The surface covered here belongs to LptA, a periplasmic protein that helps carry bacterial lipopolysaccharide to the outer membrane. It consists of exposed strand edges, a patch of mostly hydrophobic side chains beside them, and the surrounding loops. The binder is an 84-residue miniprotein. All structures and outcomes are computed, so any shift in binding is a prediction that has not been measured.

Target sequence: MTAAERRQPGRGTRAMRAGTSRRKGRCRWWWLPVLLVLVAATASAQEGGLTTHDSSLPIEVTADRLTVEQNNRVATFAGNVEAVQGELVLRADEVRVSYVFGEEQANPAQVIRRIEAEGNVVITTPQETAKAQRAVYDVAAGTIRLEGEVVLVRGENVVEGARLDIDLGAGRAVMVAGAESGARVRATFVPAKEESAER

Starting binder: MDEDEEEEYEFYVYDPEKGRYVPVRIKIHRVGDTLILIVFIEGKPPFKFKIKPSSNGTLEIEMAGGSIDIQLLLKILQKVLKRQ

Predicted structure:
């Protein structure tokens, strides 16, 4: 359809292409690119999405090798690692679990402090698939952070960035661009005329 | 009468699927500098861990191909390593 009178104000002659192309890596306002991609998945995300995940469930792990550094209180699972917690499945090349015992924690029933996944990280729930180079689950803070060319896919919708921050307590996820000049969050949405299936 | 058991531990862990605490029994055999753990959990086949010391306080652990709850694993290691 051609209705070309979109009236694109950008009539390519915006002479502006002039000097402004100097990349001003200094962009004082580039710190504004923090794009809050609020996934309006509130209703559907409550069915096993990343922000609705129950982190109190047991975590079961499979891997090719386990190494424990007793002095540092770190257990490292390596080789085709798969960790399952409820409907959340994490896969990675390596997963490091930091732990403490006893009186060092406010909650003695919880010995796991932090879970760090590295290498080809893929997190899958019934609602979403997230890919990254690394992930960190901070158990005390109730937060999950994905980093390194992060891609989040939900249905036909795709969001990409440098970092995905998930706050399980608030049920919120935020995709963030990298700090480099010109880095941006990219989102592709497929308009959902059948969003009636949202139920 | 069971003289073969070098060490045996029992403790209870909460099983959310059953809604109750279940017993975990661990038998430990030492072969040279290797510890072999056989872990019995109600309703599951026994798990076997082979723990070999490495340099600098690092342990290499081989597991018999299954999944295990990370918190349970860490509690088992704490019990075993503190007694050794």
């Amino acid at each position: 359809m051609t209705a070309a009178e979109r009236r694109q104000p950008g009539r390519g002659t915006r002479a502006m292409r002039a000097g402004t192309s100097r990349r001003k890596g200094r962009c004082r306002w580039w710190w504004l690119p923090v794009l809050l991609v609020l996934v309006a998945a509130t209703a559907s995300a409550q069915e096993g999405g990343l922000t609705t995940h129950d982190s109190s469930l047991p975590i079961e792990v499979t891997a090719d090798r386990l190494t424990v550094e007793q002095n540092n209180r770190v257990a490292t699972f390596a080789g085709n690692v798969e960790a399952v917690q409820g409907e959340l499945v994490l896969r990675a090349d390596e997963v490091r679990v930091s732990y403490v015992f006893g009186e060092e924690q406010a909650n003695p029933a919880q010995v796991i402090r932090r879970i760090e996944a590295e290498g080809n990280v893929v997190i899958t729930t019934p609602q979403e698939t997230a890919k990254a180079q690394r992930a960190v689950y901070d158990v005390a803070a109730g937060t999950i952070r994905l980093e390194g060319e992060v891609v989040l896919v939900r249905g036909e919708n795709v969001v990409e960035g440098a970092r995905l921050d998930i706050d399980l307590g608030a049920g919120r996820a935020v995709m963030v661009a990298g700090a480099e000049s010109g880095a941006r969050v990219r989102a592709t949405f497929v308009p959902a005329k059948e969003e009636s299936a949202e139920r | 009468m069971d003289e073969d058991e070098e060490e045996e531990y029992e403790f209870y862990v909460y099983d959310p699927e059953k809604g109750r605490y279940v017993p975990v029994r661990i038998k430990i055999h030492r072969v040279g500098d290797t510890l072999i753990l056989i872990v019995f959990i109600e309703g599951k086949p026994p798990f076997k861990f082979k723990i070999k010391p490495s340099s600098n306080g690092t342990l290499e652990i081989e597991m018999a191909g299954g999944s295990i709850d990370i918190q349970l694993l860490l509690k088992i290691l704490q019990k075993v390593l503190k007694r050794q």

At the start, the binder's fifth strand pairs with the target's backbone at Leu66 and Val68, and binder residues 68 and 70 hydrogen-bond to the backbone of target Val61 and Ile59. The binder's helix lies across the hydrophobic patch. Each candidate is made from the incumbent, the best design so far, and compared with it.

What happens with Leu59Asn, in the binder's fifth strand?

Result: The candidate is level with the incumbent by the score. Asparagine loses the packing against target Gln70 but keeps the backbone hydrogen bond to target Val68, which needs no particular side chain. The starting design stays.

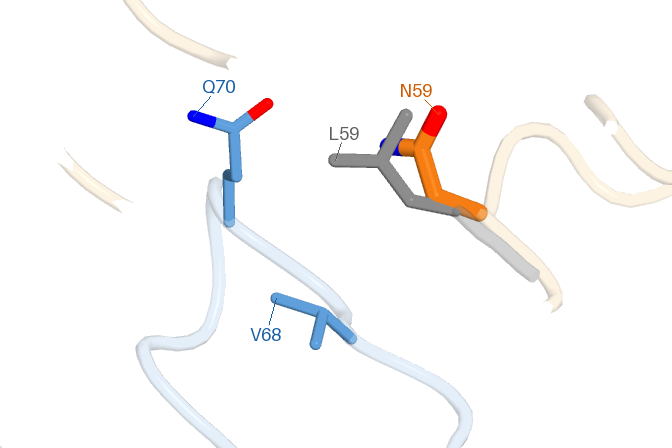
Leu59Asn beside target Val68 and Gln70, with the old side chain gray, the new one orange and target residues blue. Throughout, dashed lines are the polar contacts of just the one model drawn; only those that persist from model to model count as bonds in the text.

And Ile61Val, farther along that strand?

Result: The score does not separate the two, so the change is dropped. The shorter valine no longer reaches target Val68, but still packs against target Leu66 and bonds to its backbone. That seems to be enough.

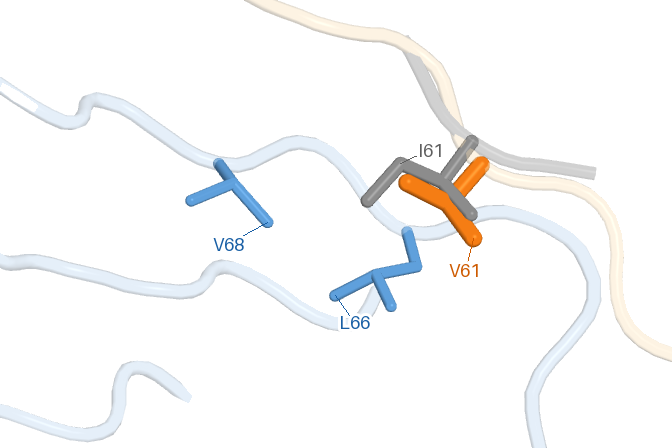
Ile61Val with target Leu66 and Val68.

What about Ser67Asn, in the loop before the helix, together with Gln71Asp, in the helix?

Result: This pair is far inferior by the score, and no reliable bound arrangement emerges. In the incumbent, Ser67 hydrogen-bonds to target Glu60, while Gln71 bonds to the backbone of target Val111 and rests against Val111 and Ile112. A short, charged aspartate may suit that spot poorly, but neither change can be blamed alone.

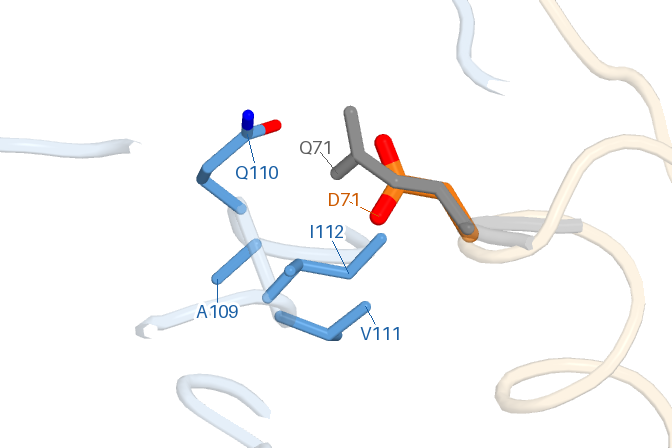
Gln71Asp with target Ala109, Gln110, Val111 and Ile112.

How does Ile70Val fare, at the start of the helix?

Result: It ties by the score and is not kept. Like isoleucine, valine bonds to the backbone of target Ile59 and sits among target Ile59, Val61, Val97 and Ile112. It also touches target Phe77. This pocket appears to accept either branched hydrophobic residue.

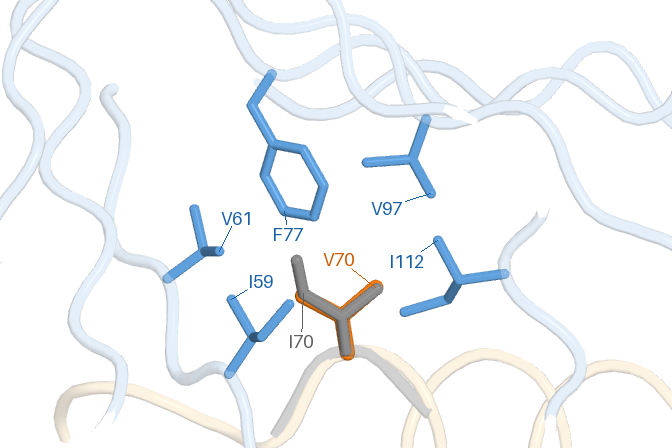
Ile70Val among target Ile59, Val61, Phe77, Val97 and Ile112.

What does Ile70Trp do in the same place?

Result: By the score it is far inferior, and the binder cannot be placed with confidence. Tryptophan is hydrophobic too, but its double ring is probably too large for the pocket that holds isoleucine.

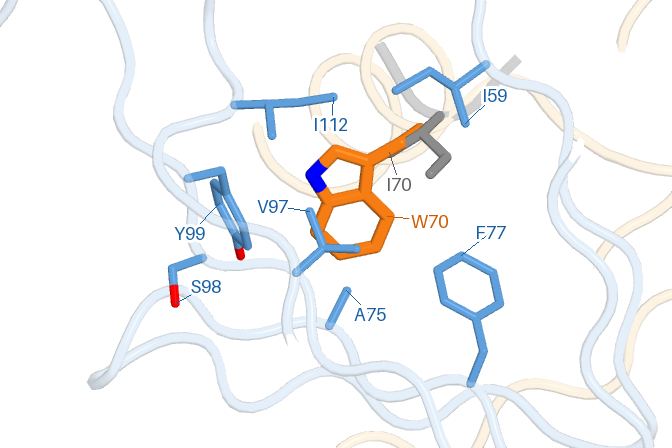
Ile70Trp laid onto the earlier design's pose, near target Ile59, Phe77, Val97, Tyr99 and Ile112.

Back in the strand, what follows from Leu59Ala?

Result: The score is about the same, and the incumbent stays. As with asparagine, the packing on target Gln70 goes and the backbone bond to target Val68 remains. Position 59 seems to contribute mainly through its backbone.

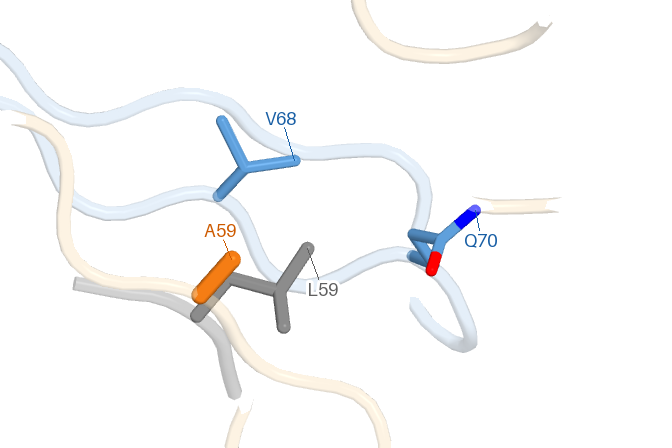
Leu59Ala with target Val68 and Gln70.

What of Gly57Asp, in the loop leading into that strand?

Result: The candidate is superior by the score and becomes the incumbent. Glycine offers only a backbone bond to target Gln70. Aspartate keeps it, packs against target Asn71, and hydrogen-bonds to both that residue's side chain and its backbone. A carboxylate is a good acceptor for such donors, which plausibly explains the gain. Elsewhere, binder Met63 meets target Phe77, and binder Leu81 eases off target Gln70.

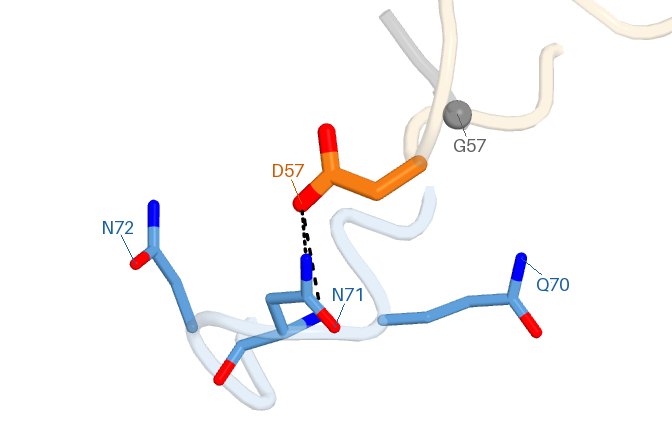
Gly57Asp near target Gln70, Asn71 and Asn72, with the old binder laid onto the new pose.

How does the helix take Ile70Asn?

Result: It proves far inferior by the score, with no dependable model of the complex. Asparagine is close to isoleucine in size, but its amide would likely lack hydrogen-bond partners in the hydrophobic pocket. Taken with valine and tryptophan, this suggests that both size and polarity matter here.

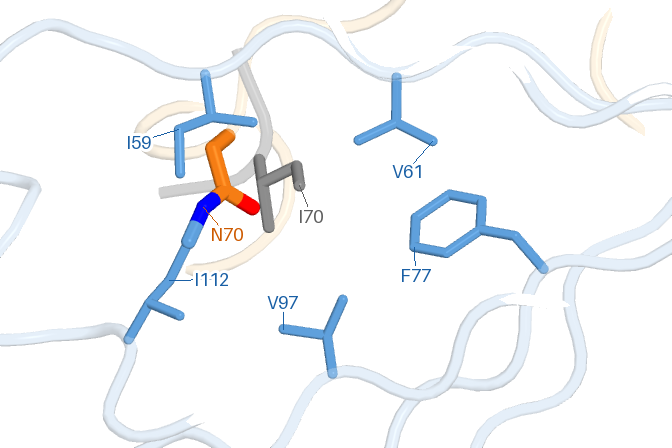
Ile70Asn among target Ile59, Val61, Phe77, Val97 and Ile112.

What happens with Ser67Arg?

Result: Arginine is superior by the score and joins Asp57 in the incumbent. Serine's hydrogen bond to target Glu60 becomes a salt bridge, and the long side chain lies against target Glu60, Val61, Thr62 and Val84. Opposite charge and broader packing probably both help.

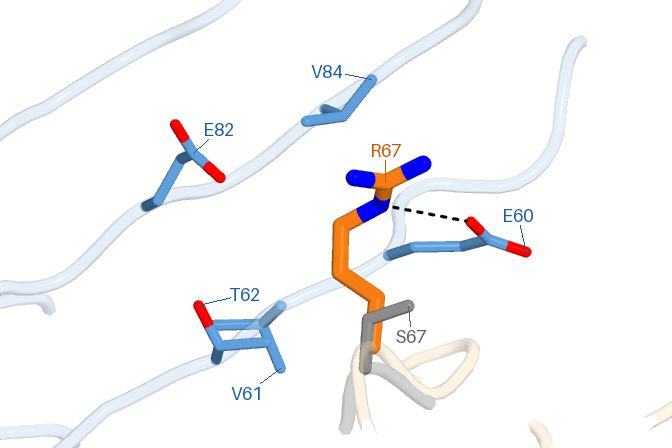
Ser67Arg with target Glu60, Val61, Thr62, Glu82 and Val84.

And Asp69Ser, just before the helix?

Result: By the score this one is inferior, so aspartate stays. Either residue only grazes target Pro58, Ile59 and Glu60, so direct contacts do not explain the loss. The effect may be indirect: binder Gln71 loses contacts with target Ala109 and Val111, and binder Lys75 leaves target Phe101, suggesting a slightly reseated helix.

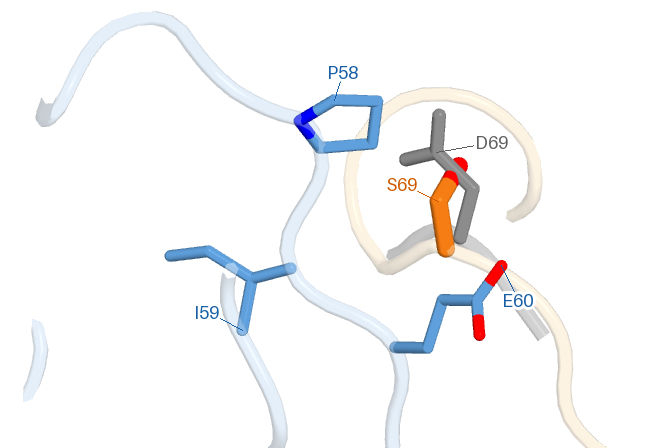
Asp69Ser near target Pro58, Ile59 and Glu60.

What about Pro16Val, in a loop early in the binder?

Result: The two are about equal by the score, and proline is retained. The binder shifts on the target, yet valine packs against target Pro58 as proline does. Either small nonpolar residue seems to serve.

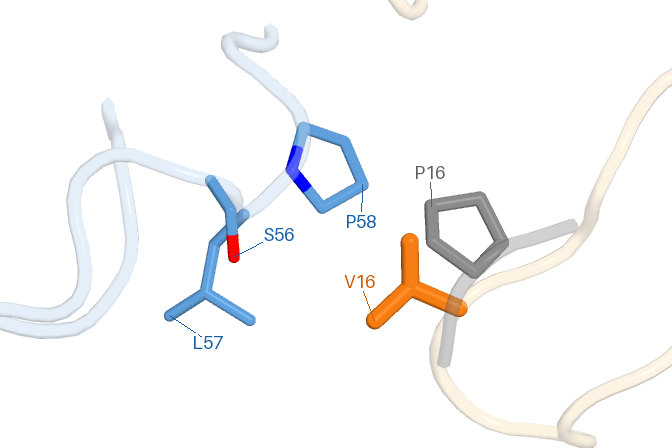
Pro16Val near target Ser56, Leu57 and Pro58.

What does Arg67Asp bring?

Result: A design far inferior by the score. The salt bridge gives way to a negative charge close to target Glu60, and packing on target Val61 and Val84 disappears. Repulsion and shorter reach are the likely causes.

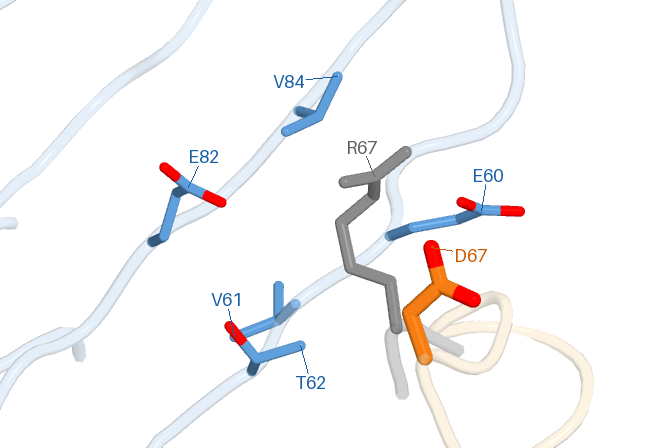
Arg67Asp with target Glu60, Val61, Thr62, Glu82 and Val84.

How do two loop changes, Glu17Lys and Ile68Phe, fare together?

Result: The pair is superior by the score, and both are carried forward. Their own contacts do not show why: residue 17 still only brushes target Pro58, and residue 68 keeps its backbone bond to target Val61. Binder Arg67 does gain a salt bridge to target Glu82, while binder Leu73 leaves target Phe77. The new bridge may contribute, but the credit cannot be divided between the changes.

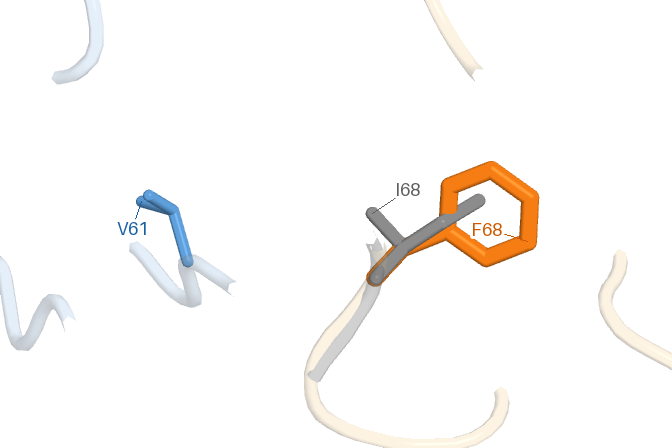
Ile68Phe with target Val61.

What of Glu62Asp in the fifth strand, with Leu81Phe late in the helix?

Result: This candidate is inferior by the score and is set aside. Residue 62 has no stable target contact in either form, and residue 81 just skims target Gln70. Binder Arg67 loses its packing on target Val61 and Val84, which may matter, though which change causes this is unknown.

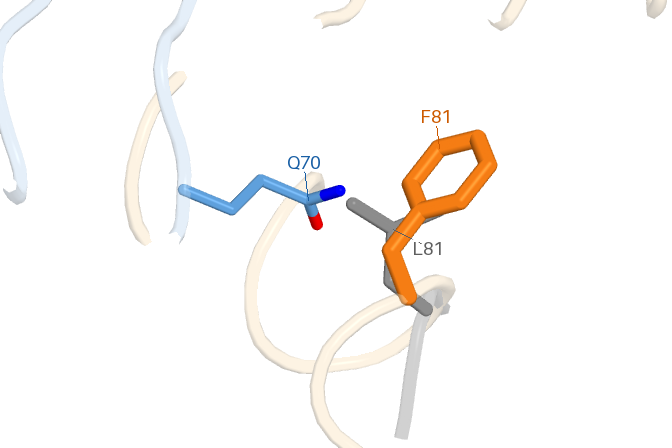
Leu81Phe near target Gln70.

And Arg67Ile combined with Leu81Pro?

Result: By the score, the combination is far inferior. Isoleucine forms neither of arginine's salt bridges and packs only on target Glu60. Proline loses the faint touch on target Gln70 and tends to disrupt helices. Binder Gln71 also loses its bond to target Val111. Either change, or both, could be responsible.

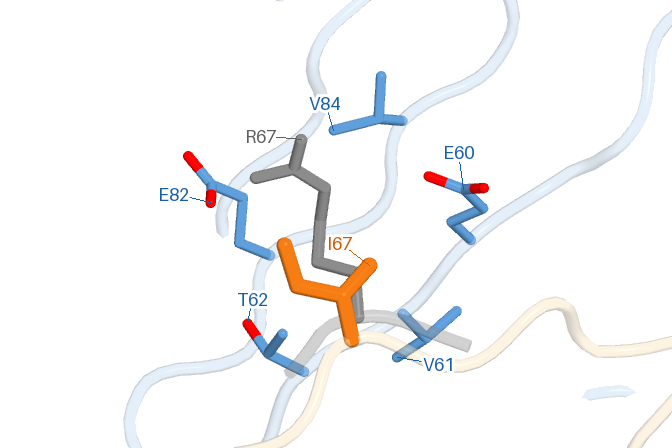
Arg67Ile with target Glu60, Val61, Thr62, Glu82 and Val84.

What does Leu81Met do by itself?

Result: It matches the incumbent by the score, and leucine stays. Both residues suit a helix and make only glancing contact with target Gln70, so little is exchanged.

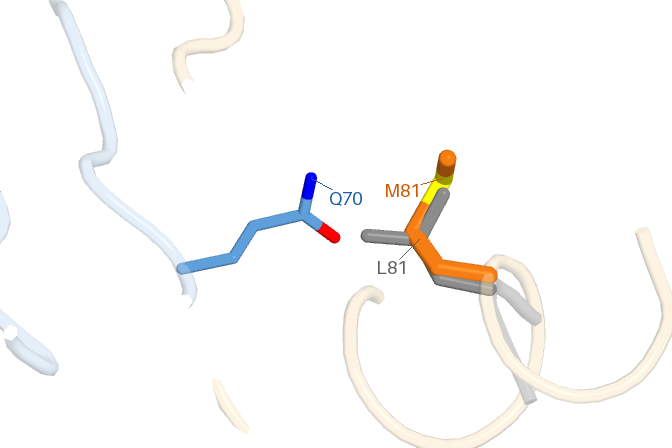
Leu81Met near target Gln70.

What happens with Leu72His, also in the helix?

Result: Histidine is inferior by the score and is not adopted. Neither residue has a lasting target contact, but neighboring binder Gln71 loses its bond to the backbone of target Val111. Histidine favors helices less than leucine and may unsettle this turn, though the contacts cannot establish that.

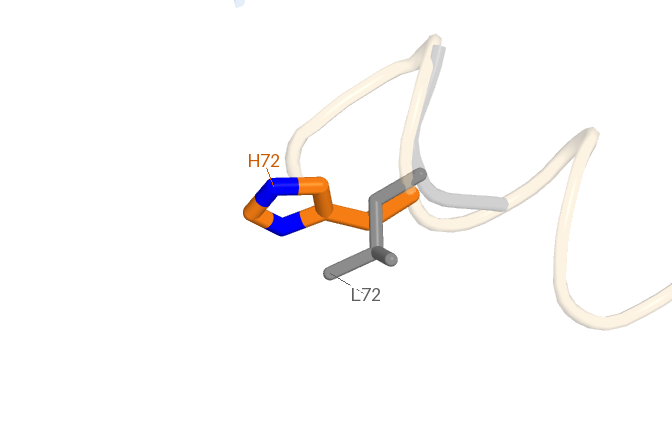
Leu72His, with no target residue close enough to be drawn.

The best design therefore carries Glu17Lys, Gly57Asp, Ser67Arg and Ile68Phe. It is far superior to the start by the score, and its interface is predicted with confidence.

Final binder: MDEDEEEEYEFYVYDPKKGRYVPVRIKIHRVGDTLILIVFIEGKPPFKFKIKPSSNDTLEIEMAGGRFDIQLLLKILQKVLKRQ

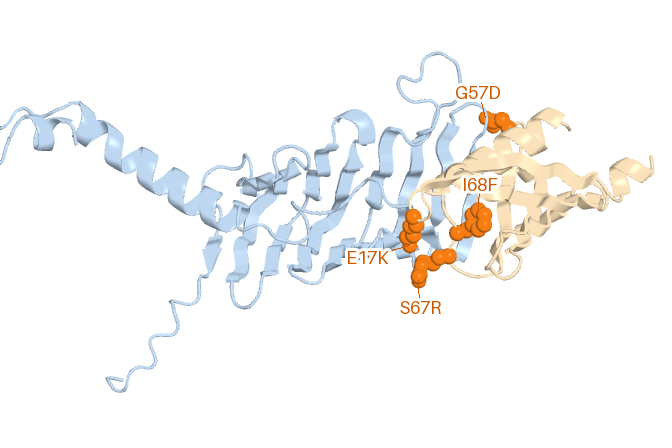
The whole final complex, with the target pale blue, the binder pale orange and side chains that differ from the start as orange spheres.

So what does this target want? The predictions favor backbone pairing along its strand edges, through binder positions 57, 59, 61, 68 and 70, with some freedom of side chain at 59 and 61. They favor a compact, branched hydrophobic residue at binder 70, aspartate at 57 to bond with target Asn71, and a long, positive arginine at 67 facing target Glu60 and Glu82. Lys17 and Phe68 are supported only as a pair.

The favored helix keeps Gln71 against the target's loop from Ala109 to Ile112, with Leu74, Lys75 and Gln78 covering target Tyr99, Phe101 and Val111. The predictions argue against a bulky or polar residue at binder 70 and a negative charge at 67. They also suggest care in replacing binder Asp69 or Leu72, which appear to matter despite little or no contact with the target.